# Side-chain swaps in a nanobody against Ixodes UK114

The starting design was a 124-residue nanobody modelled against loops of the putative translation initiation inhibitor UK114/IBM1 from Ixodes. All structures and effects reported here were computed, not measured.

Starting nanobody: QVKLEESGGGSVQTGGSLRLTCAASGRVSSLEAMGWFRQAPGKEREFVSGILLALDRAGYADSVKGRFTISRDNAKNTVDLQMNSLKPEDTAIYYCAAGTRVKHLIKLESYNYWGQGTQVTVSS

Target, possibly one domain of the protein: MYISGQLGIISETLSVVPGGIVPETRLALTNLGKILERGRMNYKNVVKCTVYMADINEVAEMNKVFSEFFGEEPPAQVAFQVARLLLDARVAIEAIAVESSD

This is the structural model for those sequences.
Amino acid sequence: MYISGQLGIISETLSVVPGGIVPETRLALTNLGKILERGRMNYKNVVKCTVYMADINEVAEMNKVFSEFFGEEPPAQVAFQVARLLLDARVAIEAIAVESSD
Amino acid sequence: QVKLEESGGGSVQTGGSLRLTCAASGRVSSLEAMGWFRQAPGKEREFVSGILLALDRAGYADSVKGRFTISRDNAKNTVDLQMNSLKPEDTAIYYCAAGTRVKHLIKLESYNYWGQGTQVTVSS
């Protein structure tokens, strides 16, 4: 399952949640979780994330939120800075998820 | 630059339907969003509906959700607003808008190109 980049956007208004990197990361990962749920998966099925950031100096704050969702066995992750994200977002997260063999 | 041309306005009775079309021409590849705003007499221009073009995702004002549907034809660079179950409160001048750097789909400040407007009148 390949999941396109998720932004920290409020679905009803298509606007970035206020408050910067922390609330944006939390909502982006929540939106990711909704897609996983529709595919009958959860965060444990995620094997890789690519994290696009407006400012790489915010990576520590992003990772703090990231660990809240993935716990002790996180997916493979790469994070890097891009020139600009849609809606002037601070973060976008794309993922690869694989069904459990159990 | 970008030019926007609205069509499809007119008069209809309560419960009726209209379809608005906005055609974009010029440097359309620079656009991030297209949408519709409206202005009733004595009121401020308000968001109706819009599309984030890169994501192909639509947003709607609460007052029109379930009644209006926005769609686009990428090949023709057009955006349509299908307006069903029209009410007298929907009476306004409807403006097509387009933006090249959109932070908030629902805010006027995101849009830097505007059409001339088309009148929609819904009678009792």

Both chains are numbered sequentially, without an antibody numbering scheme. The nanobody's CDR2 residues L52, L55 and R57, with L105 of CDR3, covered target leucines L14, L86 and L87. Nearby, E32 of CDR1 formed a salt bridge with target R84, while R101 and K103 of CDR3 paired with target D88. Swaps were all in the nanobody, and each mutant was built on and compared with the running best.

## 1. L52V and L55Y

In CDR2, L52 rested against target L14 and L87, and L55 against target L86. The swaps were predicted to destabilize the complex, and the mutant could not be placed reliably. Valine may have fallen short of the leucines, or tyrosine may have fitted poorly beside them.

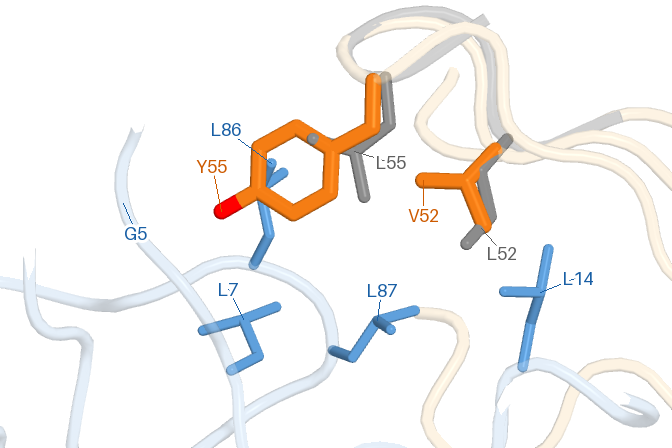
L52V and L55Y near target L14, L86 and L87, with old side chains gray, new ones orange and target residues blue. Only one of the repeated predictions is pictured each time, with dashes for its possible hydrogen bonds; a bond that most other predictions lack is treated as absent in the text.

## 2. E32Q, R57Q and V102D

E32 paired with target R84, R57 lay against target L14, and V102 in CDR3 grazed target R84 and L87. Predicted binding was weaker, with an uncertain pose. Q32 could not form a salt bridge, and D102 would bring charge close to a leucine, so either might have contributed.

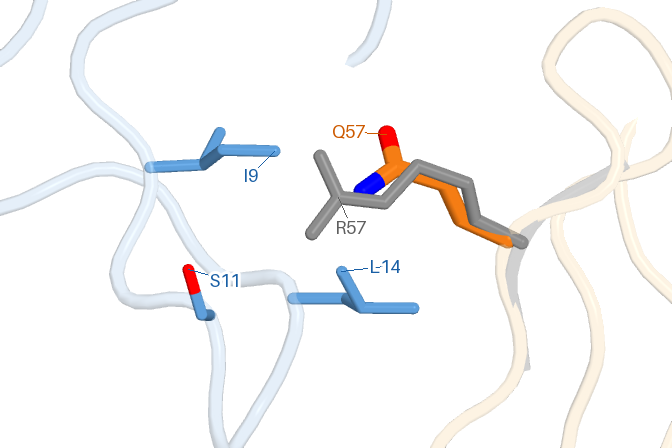
R57Q near target I9, S11 and L14, with the mutant superposed on the earlier pose.

## 3. L55F and I106L

L55 covered target L86, while I106 in CDR3 only brushed target T13. The mutant ranked lower and had no dependable binding position. Both swaps preserved hydrophobicity, which suggested a problem of shape, perhaps the rigid ring at 55.

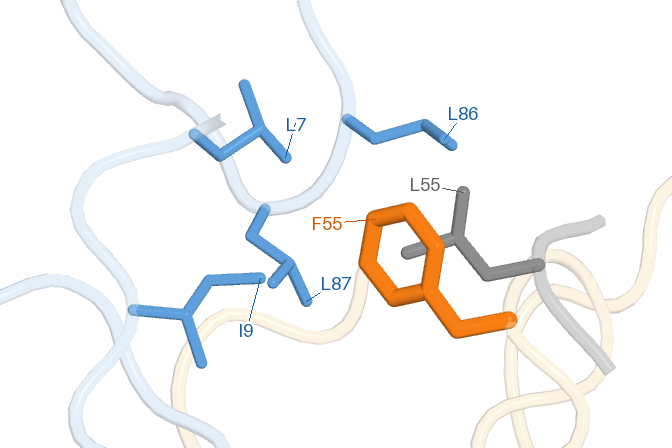
L55F beside target L7, I9, L86 and L87.

## 4. E32Y and L55W

Aromatics replaced E32, the partner of target R84, and L55, the neighbor of target L86. Computed binding went down, and the pose was unresolved. The lost negative charge and the bulk of tryptophan were both plausible causes.

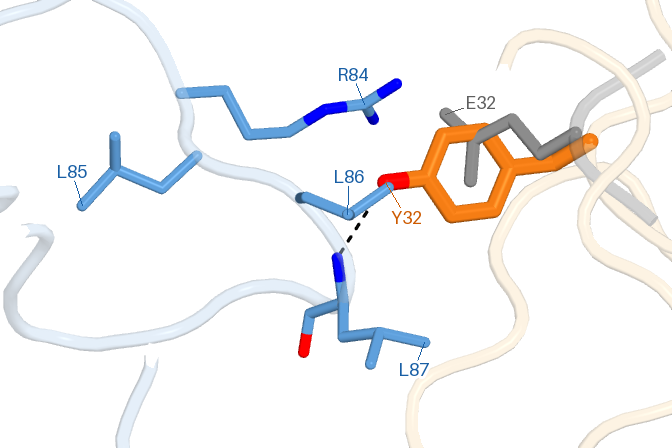
E32Y beside target R84, L85, L86 and L87.

## 5. E32I, V102F and K103F

E32 and K103 formed salt bridges with target R84 and D88, respectively, and V102 lightly touched target R84 and L87. Predicted affinity fell. No reliable pose emerged, possibly because hydrophobic side chains could not replace the charge pairing.

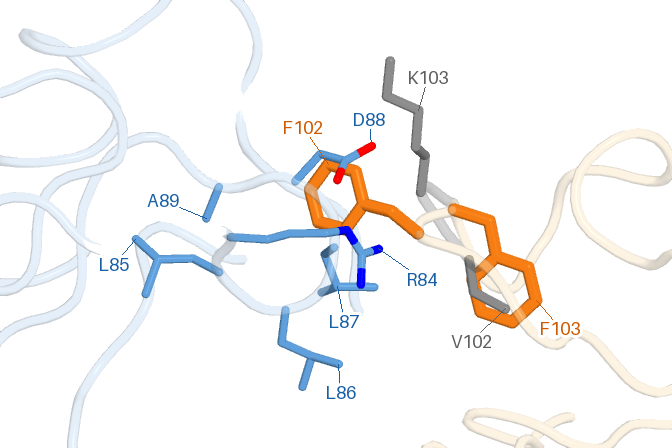
V102F and K103F near target R84, L87 and D88, with the mutant superposed on the earlier pose.

## 6. E32R and G59F

E32 offset the charge of target R84, and G59 in CDR2 just reached target L14. The mutant ranked below the running best, without a settled pose. R32 would face a like charge, and F59 might have needed more room than glycine left.

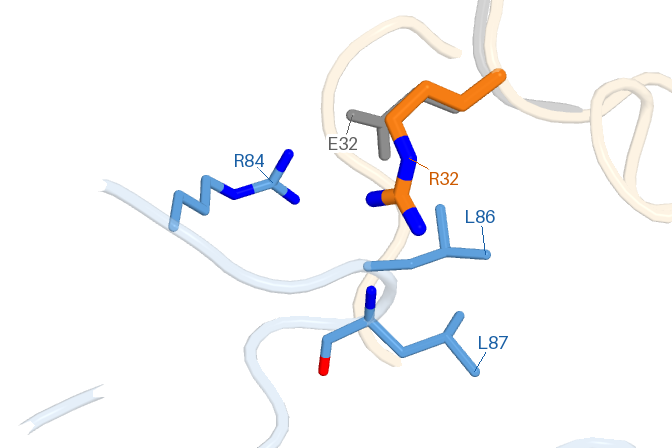
E32R near target R84, L86 and L87, with the mutant superposed on the earlier pose.

## 7. L52I, L55R and K103R

L52 and L55 met the target's leucines, and K103 paired with target D88. Predicted binding was weaker, and the placement was uncertain. Putting a charge at 55, beside target L86, was the most drastic change, although its effect was not isolated.

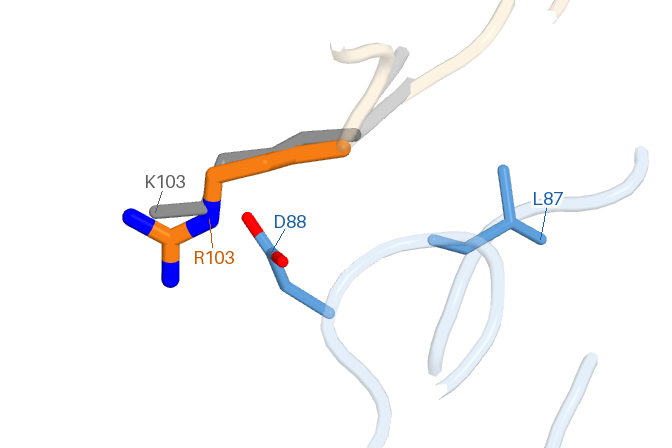
K103R near target L87 and D88.

## 8. G59A, R101W and I106L

G59 and I106 skimmed target L14 and T13, respectively. R101 paired with target D88 but also lay against the like-charged target R84. The swaps were predicted to stabilize the complex greatly, and this mutant became the running best.

W101 lay against R84 and hydrogen-bonded to D88, probably relieving repulsion while keeping a polar link. The methyl of A59 met T13 and L14, whereas L106 still only brushed T13. Nanobody K65 also gained a salt bridge with target E12. The gain could not be assigned to any one swap.

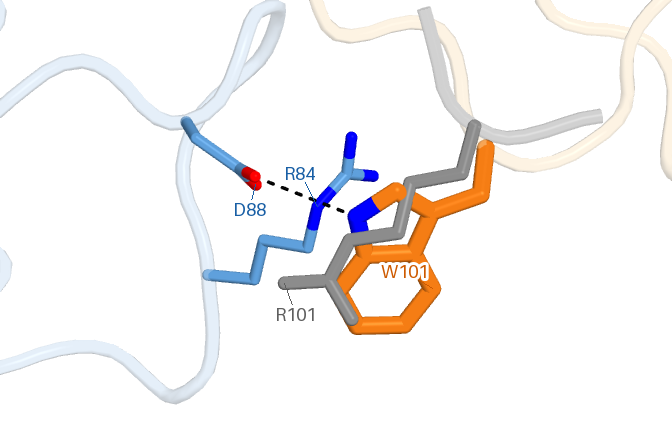
R101W beside target R84 and D88.

## 9. L52F and H104N

L52 sat against target L14 and L87, while H104 in CDR3 had no consistent partner. Predicted affinity fell sharply, and the pose became unreliable. Since H104 had little contact to lose, crowding by the ring at 52 was the likelier explanation.

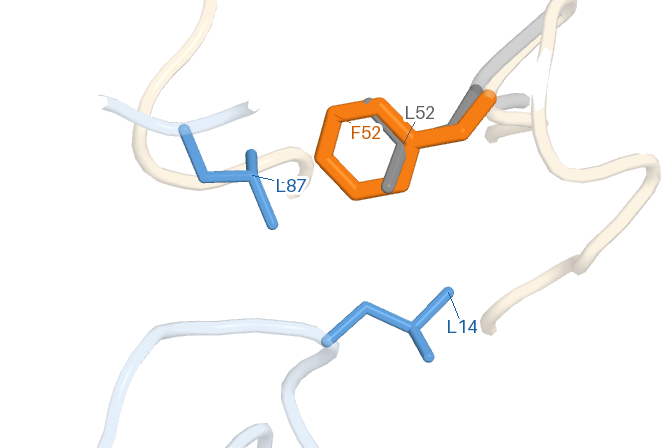
L52F near target L14 and L87.

## 10. A58T, K103R and H104S

A58 in CDR2 grazed target L14, K103 paired with target D88, and H104 lacked a regular contact. Computed binding went down. The new residues behaved much like the old ones, with R103 keeping the salt bridge. Nanobody V102 gained a backbone hydrogen bond to target R84, and K65 lost its link to target E12. These small shifts did not clearly explain the result.

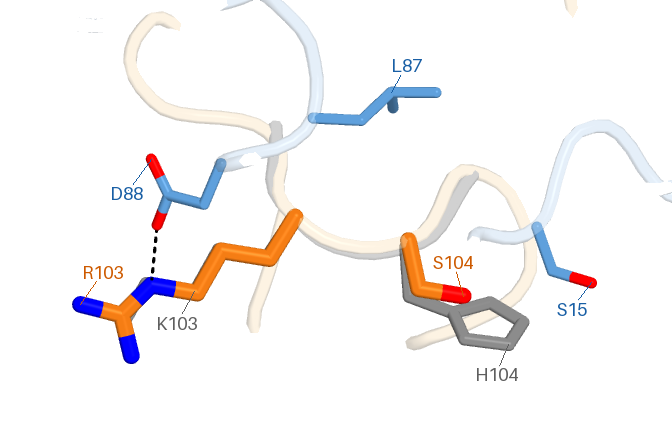
K103R and H104S near target S15, L87 and D88.

## 11. L55Y and R57H

L55 and R57 lay against target L86 and L14, respectively. The mutant ranked much lower. Y55 reached target L7 as well as L86, H57 stayed on L14, and nanobody E32 came against L86, but the salt bridge from K65 to target E12 disappeared. Added contact was evidently no guarantee of a better fit, and the size of the drop remained unexplained.

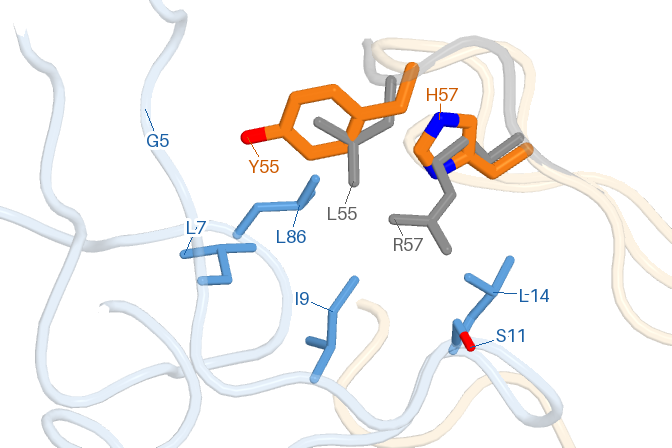
L55Y and R57H near target L7, I9, L14 and L86.

## 12. E32D, L55F and R57P

E32 paired with target R84, while L55 and R57 covered target L86 and L14. The swaps were predicted to destabilize the complex severely, leaving no trustworthy pose. Aspartate kept the charge but had less reach, proline may have distorted CDR2, and position 55 again carried a ring.

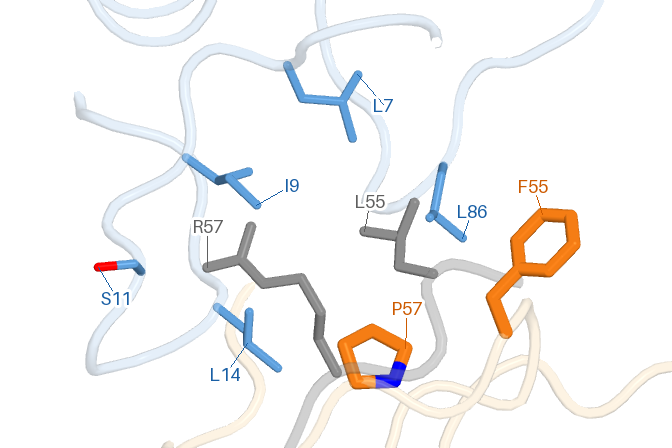
L55F and R57P near target L7, I9, L14 and L86.

## 13. A58D and V102M

A58 had marginal contact with target L14, as did V102 with target R84 and L87. Predicted binding was weaker. D58 still grazed L14, M102 made a backbone hydrogen bond to R84, and nanobody K65 no longer paired with target E12. An acid beside a leucine may have been unfavorable, and the backbone bond did not require methionine.

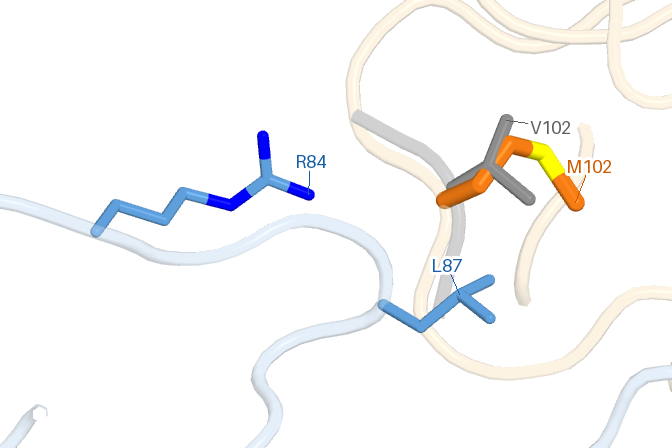
V102M beside target R84 and L87.

## 14. A59I and V102E

A59 fitted against target T13 and L14, and V102 brushed target R84 and L87. Computed binding went down steeply, and the mutant had no clear placement. As with the earlier phenylalanine, position 59 may have lacked room for much beyond a methyl. Glutamate near L87 could also have been costly.

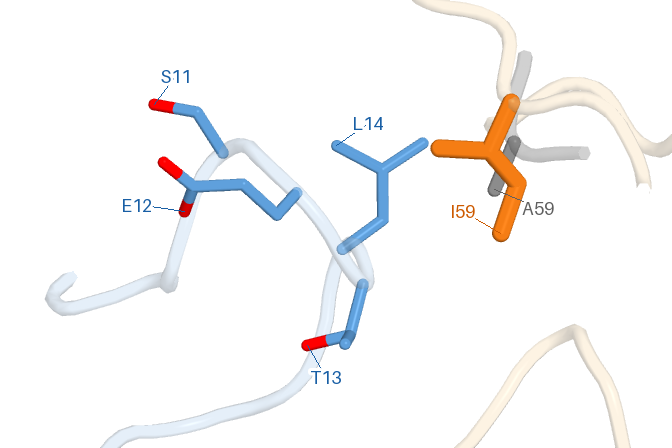
A59I near target S11, E12, T13 and L14.

## 15. R57I and L106M

R57 lay along target L14, and L106 skimmed target T13. Predicted affinity fell markedly. I57 kept the L14 contact, M106 met T13 more fully, and nanobody V102 gained the backbone bond to target R84. The salt bridge between K65 and target E12 was lost, but the contacts offered no clear account of so large a decline.

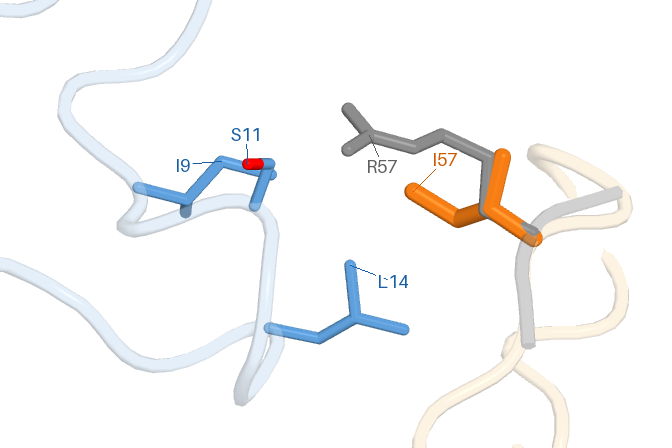
R57I near target I9, S11 and L14.

## 16. H104R and L105S

H104 had no lasting target contact, while L105 rested on target L14. Predicted binding was stronger, and the mutant became the running best.

R104 formed a salt bridge with target E24, in a helix, and lay against target V16. It also made backbone-to-backbone hydrogen bonds with target V16 and L87 and bonded to the backbone of D88. S105 met target S15, L106 took over the contact with L14, and V102 engaged L87 and the R84 site, the latter through a backbone hydrogen bond. Nanobody K65 and K103 lost their salt bridges, so neither was indispensable.

CDR3 appeared to have resettled around the arginine, whose length and charge could reach E24 as the earlier asparagine and serine could not. The smaller S105 may have permitted that shift.

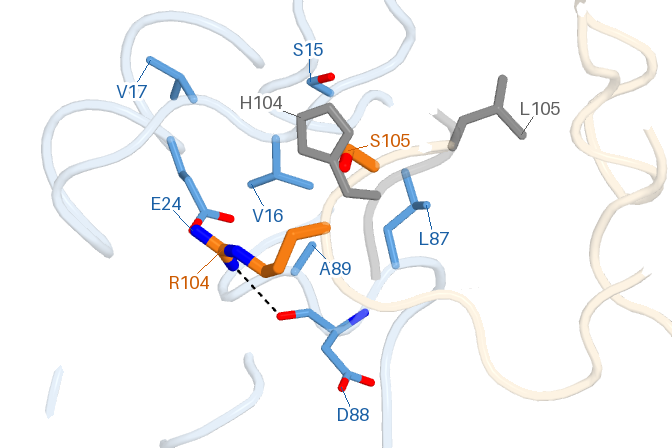
H104R and L105S near target S15, V16, E24, L87 and D88, with the old nanobody superposed on the new pose.

## 17. E32R, A58L and K103L

E32 still paired with target R84, A58 grazed target L14, and K103 now only skimmed target L87 and D88. The mutant ranked far lower, and its pose was doubtful. With little contact at stake at 58 or 103, repulsion between R32 and R84 was a likely contributor, although crowding by L58 remained possible.

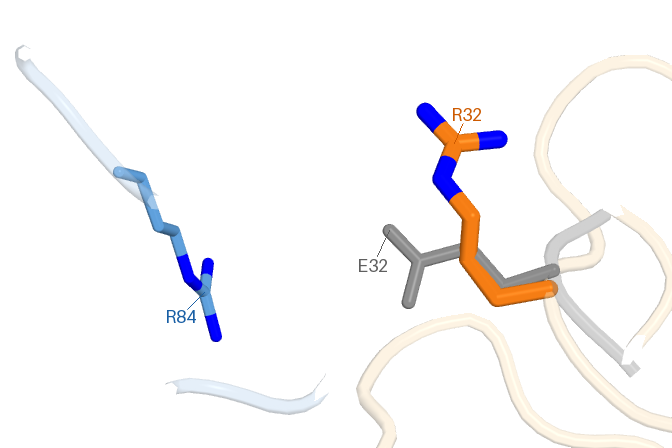
E32R near target R84.

## 18. L52I and L108I

L52 contacted target L14 and L87, while L108 in CDR3 had no persistent partner. Predicted affinity rose, and the mutant became the running best. I52 kept both contacts and I108 made no steady ones, so the contacts did not explain the gain. Isoleucine may have subtly improved the fit or loop shape. Its earlier appearance in a lower-ranked mutant may have reflected the accompanying L55R and K103R.

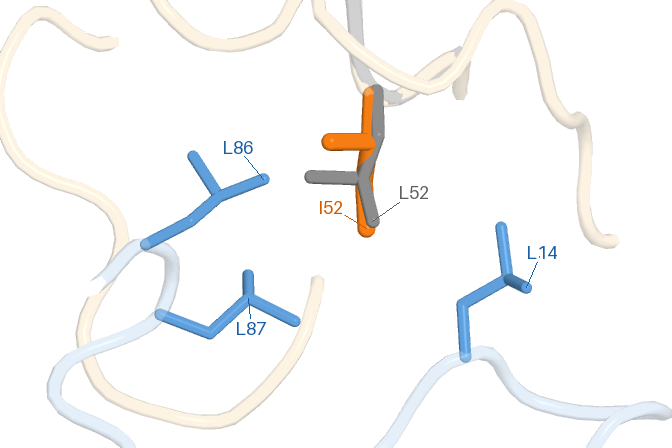
L52I beside target L14, L86 and L87.

## The final design

Mutant 18 was the best overall, with far stronger predicted binding than the start and a confidently modelled interface. It carried L52I, G59A, R101W, H104R, L105S, I106L and L108I.

Final nanobody: QVKLEESGGGSVQTGGSLRLTCAASGRVSSLEAMGWFRQAPGKEREFVSGIILALDRAAYADSVKGRFTISRDNAKNTVDLQMNSLKPEDTAIYYCAAGTWVKRSLKIESYNYWGQGTQVTVSS

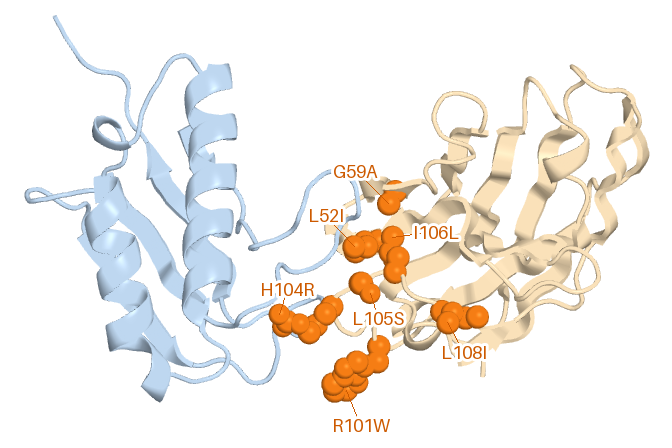
The final complex, with the target pale blue, the nanobody pale orange and side chains that differ from the start as orange spheres.

## What this target wants from a binder

The predictions favored aliphatic cover for the target's leucines. Nanobody I52 spanned L14 and L87, A54 and L55 met L86, V102 met L87, and L106 met L14. A small alanine at 59 suited target T13 and L14, and R57 offered a long stem against L14.

Around this patch, the predictions favored matched polar groups: glutamate at 32 for target R84, tryptophan at 101 against R84 with a hydrogen bond to D88, and arginine at 104 for target E24 and the neighboring loop backbone. Serine at 105 accompanied that arginine and met target S15.

The changes to avoid were rings at 52 or 55, charge at 55, side chains larger than alanine at 58 or 59, and replacement of E32, R57 or V102. Each occurred only in mutants with weaker predicted binding, but always alongside other swaps, so these preferences remain inferences.